The starting design is a 114-residue nanobody directed at a BIG2 domain-containing protein from a Caudoviricetes sp. phage. All structures and binding effects described here come from computation, and none has been measured.

Target sequence: MPYNVYDENGTKILQDQPSTFTINNLTPLKSYSNYKIEDTQTGKTLVMRPFSTSAKPATGVSVQFNNVSLDLNNNKTSQINVTPVPADTTDTTNFTTSNSSIATVSGTGLITAVGVGTTDITVLVGAQSTTVTVSVS

Starting nanobody: QVQLVESGGGLVQVGGSLRLSCVVSGSIGSIYSMGWYRQAPGKRREMVADINHLGDTQYAGSVKGRFTISRDNAKKTSYLQMNNVKPEDTGVYYCRLSGSGGYWGQGTQVTVSS

Residues are numbered sequentially along each chain, not by an antibody scheme. The nanobody sits against two stretches of the target, Ser62 to Asn67 and Thr130 to Thr133. In CDR1, Ile31 rests on target Ser62, and Ser33 hydrogen-bonds to Asn66. Framework Tyr37 and the CDR2 residues Asp50 and Gln58 converge on target Asn67, while Asp56 and Gln58 lie against Phe65. CDR3 reaches the second stretch through Arg96 and the Gly99 backbone.

With S33G in CDR1, the modelled interface deteriorates sharply. Ser33 both hydrogen-bonds to target Asn66 and packs against it, whereas the glycine candidate yields no reliable pose. Losing the hydroxyl probably leaves the target's amide without a close partner.

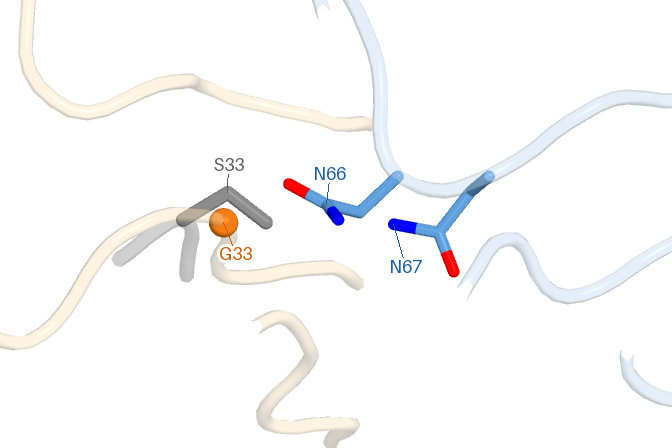
S33G near target Asn66 and Asn67, with the old side chain in gray, the new one in orange and target residues in blue. These views use one predicted model apiece and draw its polar contacts as dashes; some don't hold up in repeat predictions, and the text doesn't count them.

D50T in CDR2 underperforms badly in silico. Asp50 lies against target Asn67 and hydrogen-bonds to it, and with threonine the complex cannot be modelled with confidence. A carboxylate is a good acceptor for an asparagine amide, and a branched, neutral side chain may lack both the reach and the geometry to replace it.

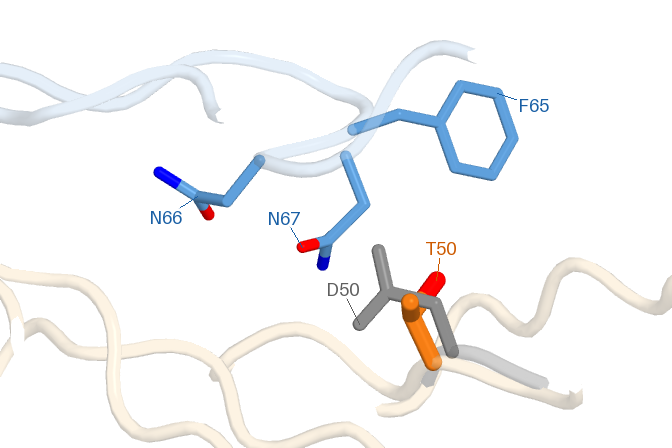
D50T with target Phe65, Asn66 and Asn67.

D56N, also in CDR2, is expected to hurt greatly. Asp56 packs against target Phe65, and although asparagine is almost the same shape, no dependable pose emerges. The lost negative charge may matter, but this packing contact does not explain why.

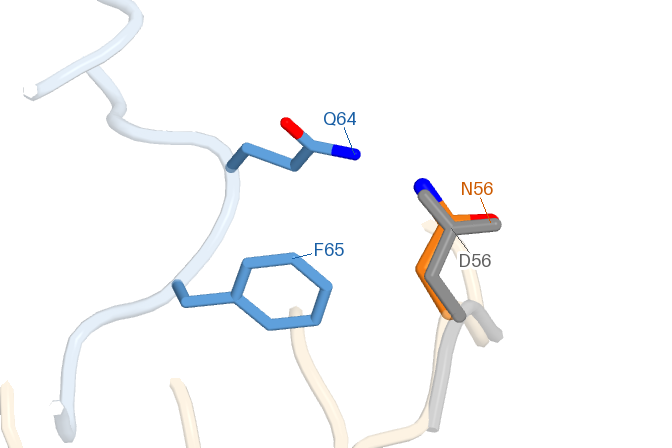
D56N beside target Gln64 and Phe65.

The CDR2 mutation H53Y improves the modelled interface. His53 only grazes target Ser62, while the larger tyrosine ring settles against it. That closer fit seems to outweigh the loss of packing between binder Ser33 and target Asn66 and between binder Tyr37 and target Asn67. This candidate becomes the current lead.

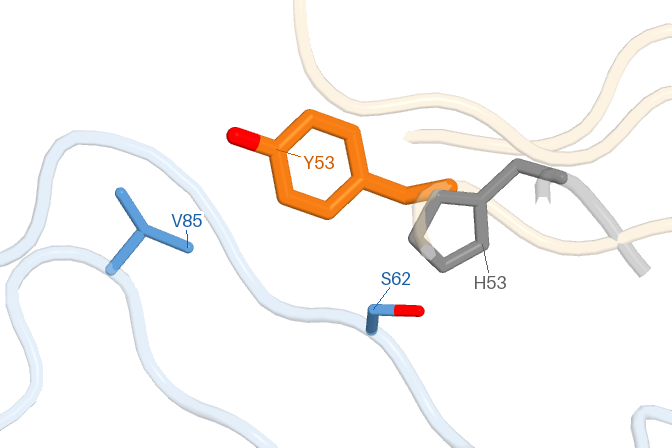
H53Y with target Ser62 and Val85.

S33N, made on that lead, performs about the same in silico. Asn33 keeps the hydrogen bond to target Asn66 and adds one to the Val63 backbone. The pose shifts, bringing binder Asp50 and Asp56 against target Phe65 and letting Tyr53 bond to target Thr83. These additions bring no net predicted gain, and Ser33 stays.

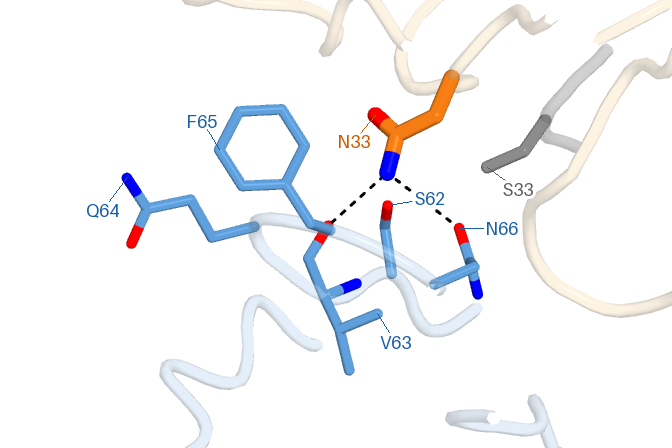
S33N alongside the target stretch from Ser62 to Asn66.

In CDR3, S100V is expected to hurt severely. Ser100 hydrogen-bonds to target Gln128 in the current lead, and the valine candidate has no credible pose. Valine offers no polar side-chain group, and its branching may also constrain the loop.

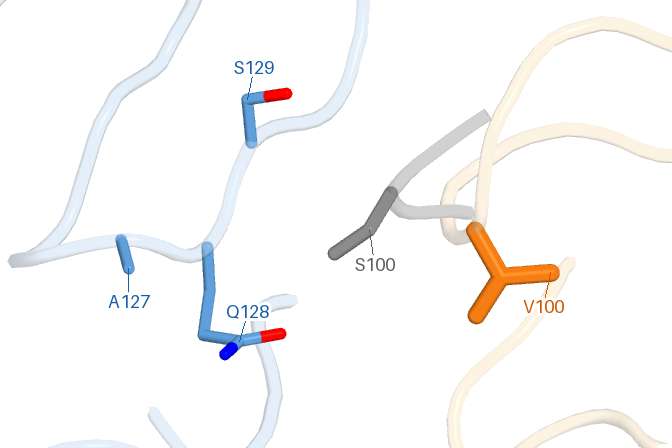
S100V laid onto the earlier design's pose, with target Ala127, Gln128 and Ser129.

The modelled interface deteriorates steeply with S33L. Leucine cannot make the hydrogen bond from Ser33 to target Asn66, and the nanobody is no longer placed with confidence. Taken with glycine and asparagine, this suggests that position 33 needs a polar group, which hydrophobic bulk cannot replace.

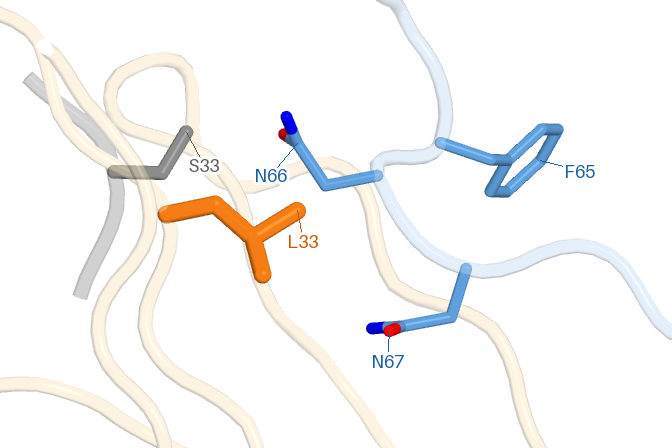
S33L near target Phe65, Asn66 and Asn67.

G99N in CDR3 outperforms the current lead in silico. In that lead, Gly99 makes only marginal contact with target Ser129 and Thr130. Asparagine supplies an amide that hydrogen-bonds to the backbone of target Val61, plausibly tying CDR3 to a further strand. The mutation is carried forward with H53Y.

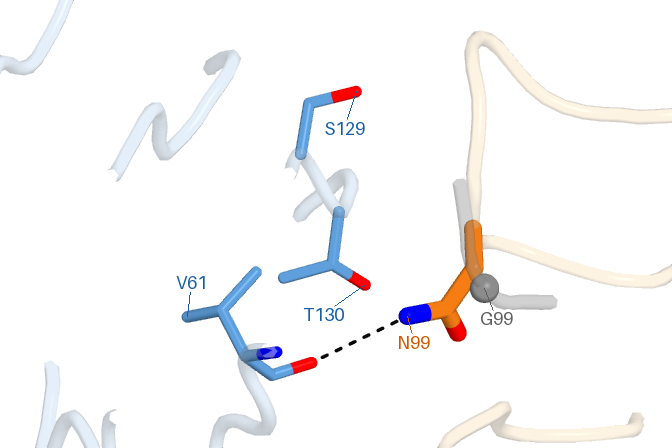
G99N with target Val61, Ser129 and Thr130.

S100Q, at the neighbouring position, is expected to help. Ser100 now pairs with target Ser129 backbone to backbone. Gln100 keeps that pairing and uses its longer side chain to bond to both the backbone and the side chain of Ser129. Nearby, binder Ser98 gains packing on target Asn66 and a backbone hydrogen bond to Thr131, and Asn99 bonds to the Ser129 backbone. A flexible polar side chain appears to suit this strand far better than valine does, and the current lead becomes H53Y+G99N+S100Q.

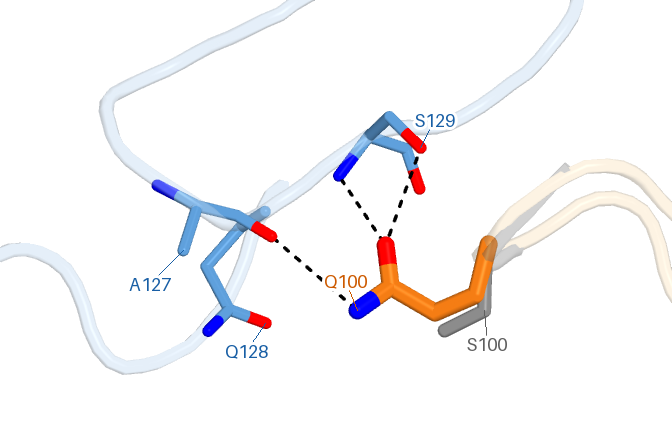
S100Q beside target Ala127, Gln128 and Ser129.

S33N, repeated on this lead, underperforms by a wide margin in silico. Asn33 retains the bond to target Asn66 and adds bonds to Ser62 and the Val63 backbone, while binder Ile31, Asp50 and Tyr53 gain packing. However, binder Asp50 and Asn52 lose their bonds to the backbones of target Asn66 and Val63, respectively, and Asp56 leaves target Gln64. The larger residue may be displacing CDR2 contacts that serine leaves intact, so a mutation that is neutral in one background proves costly in another.

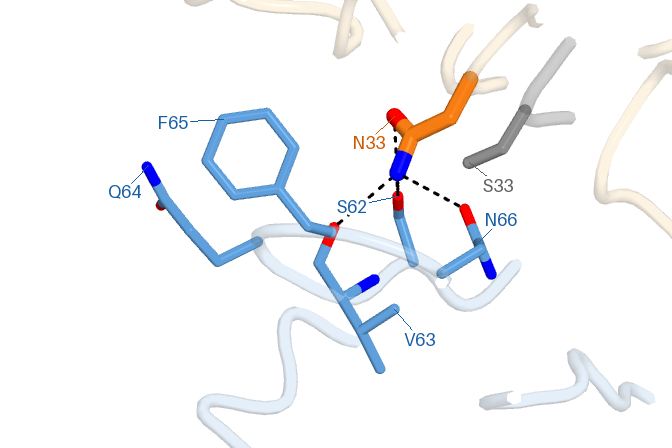
S33N with target Ser62, Val63, Gln64, Phe65 and Asn66.

D50R makes the modelled interface deteriorate drastically. Asp50 in the current lead bonds to target Asn67 and the Asn66 backbone, and arginine leaves no convincing pose. It reverses the charge and replaces a compact acceptor with a long donor. Together with threonine, it points to a fairly specific need for aspartate's carboxylate.

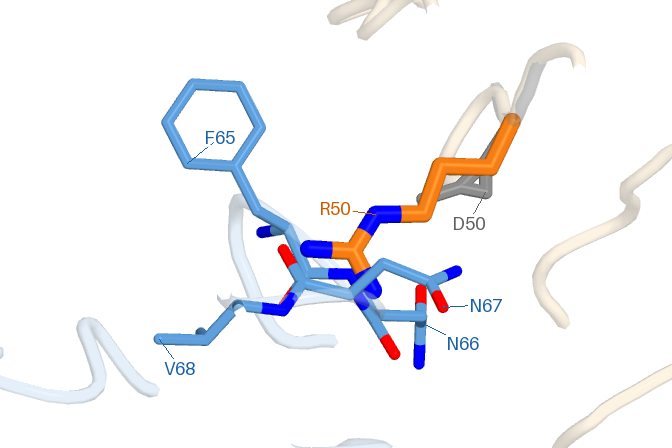
D50R laid onto the earlier design's pose, with target Phe65, Asn66, Asn67 and Val68.

Y53N is expected to hurt substantially. Tyr53 only brushes target Ser62 in the current lead, yet the asparagine candidate cannot be positioned reliably. So light a contact does not account for the loss, though the ring may help to shape CDR2.

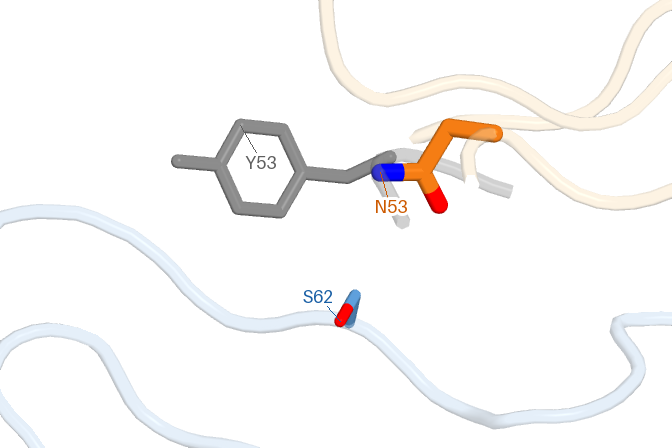
Y53N next to target Ser62.

The D56G candidate underperforms heavily in silico. Asp56 now packs against target Gln64, and glycine gives no trustworthy pose. Removing the side chain may loosen the loop, but since asparagine also fares poorly, the carboxylate itself is the likelier requirement.

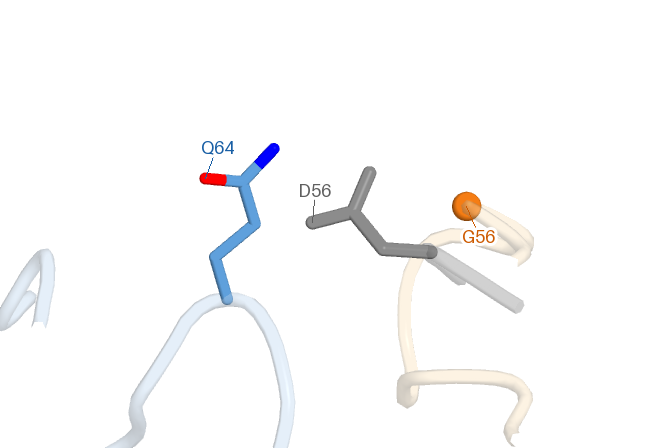
D56G next to target Gln64.

With R96P in CDR3, the modelled interface deteriorates severely. Arg96 is by now only in glancing contact with target Asp120 and Thr131, but no confident complex forms with proline. The mutation removes a positive charge near an acidic target residue and may also distort the base of the loop.

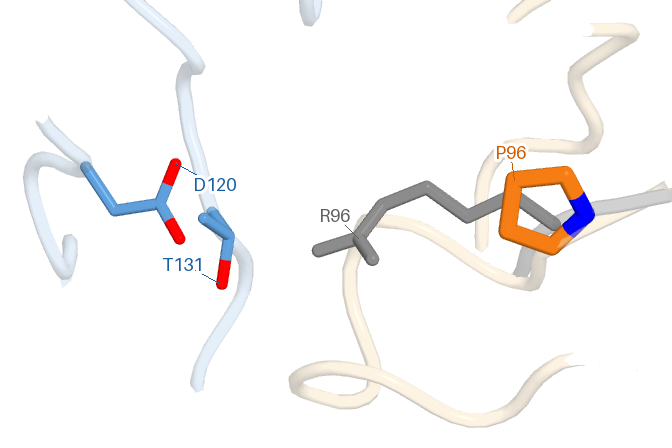
R96P laid onto the earlier design's pose, with target Asp120 and Thr131.

T57F in CDR2 is expected to hurt considerably. Like the threonine, the phenylalanine hardly meets target Phe65, so the rings do not pack together. Binder Tyr37, Asp56 and Asn99 gain contacts, but Ile31 comes away from target Gly60 and Val61, and framework Met47 from Asn67. The cost may therefore lie in how the whole nanobody is seated.

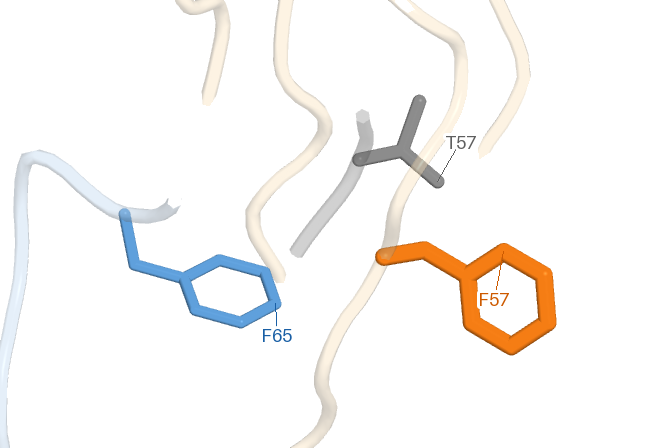
T57F beside target Phe65.

Y53K greatly underperforms the current lead in silico. Lysine replaces the ring that skims target Ser62, and no well-defined pose results. The contact again explains little, but tyrosine's advantage over histidine, asparagine and lysine suggests a preference for a large aromatic side chain.

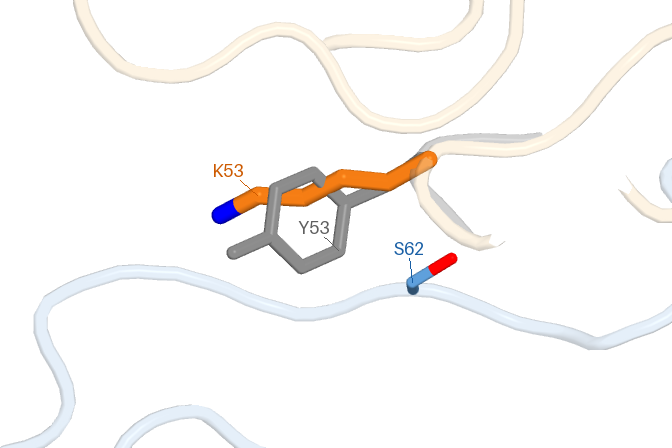
Y53K laid onto the earlier design's pose, with target Ser62.

Under R96Y, the modelled interface deteriorates dramatically. Tyrosine takes the place of an arginine at the fringe of target Asp120 and Thr131, and the pose becomes uncertain. As both proline and tyrosine fare badly, arginine's charge or flexible length may be needed, although its faint contacts cannot settle this.

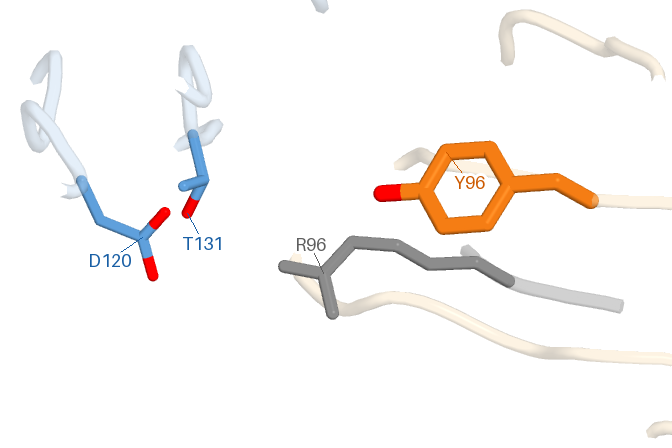
R96Y near target Asp120 and Thr131.

The best design overall is H53Y+G99N+S100Q. It far outperforms the starting nanobody in silico, with a predicted interface of moderate confidence.

Final nanobody: QVQLVESGGGLVQVGGSLRLSCVVSGSIGSIYSMGWYRQAPGKRREMVADINYLGDTQYAGSVKGRFTISRDNAKKTSYLQMNNVKPEDTGVYYCRLSNQGGYWGQGTQVTVSS

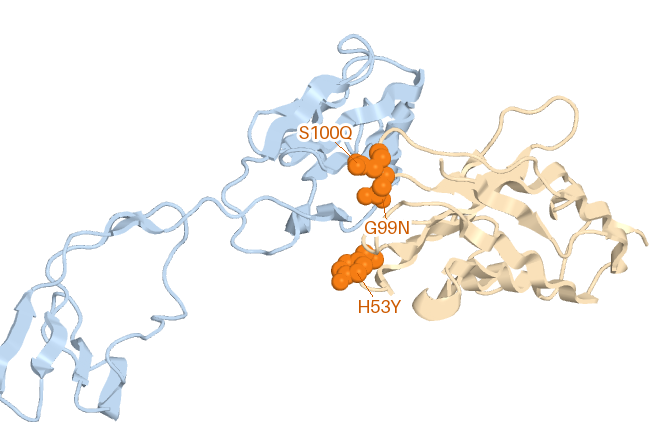
The final complex, with the target in pale blue, the nanobody in pale orange and the side chains that differ from the start as orange spheres.

The predictions favor a largely polar binder that hydrogen-bonds to this target's backbone and its asparagine and serine side chains. Target Asn66 and Asn67 are best met by a small hydroxyl at binder position 33 and a carboxylate at 50, supported by Tyr37, Met47 and Gln58. Binder Asn52 bonds to the backbone of target Val63 and Gln64, and Ile31 provides hydrophobic packing on Gly60, Val61 and Val85. In CDR3, amide side chains are favored at 99 and 100, where they engage target Val61 and Ser129, while the Ser98 backbone pairs with target Thr131.

The predictions also favor tyrosine at binder position 53, aspartate at 56 and arginine at 96, even though their visible contacts are modest. They argue against removing or enlarging the side chain at 33, replacing either aspartate, and placing valine at 100 or phenylalanine at 57. Added hydrogen bonds appear most useful when they leave the existing CDR2 contacts in place.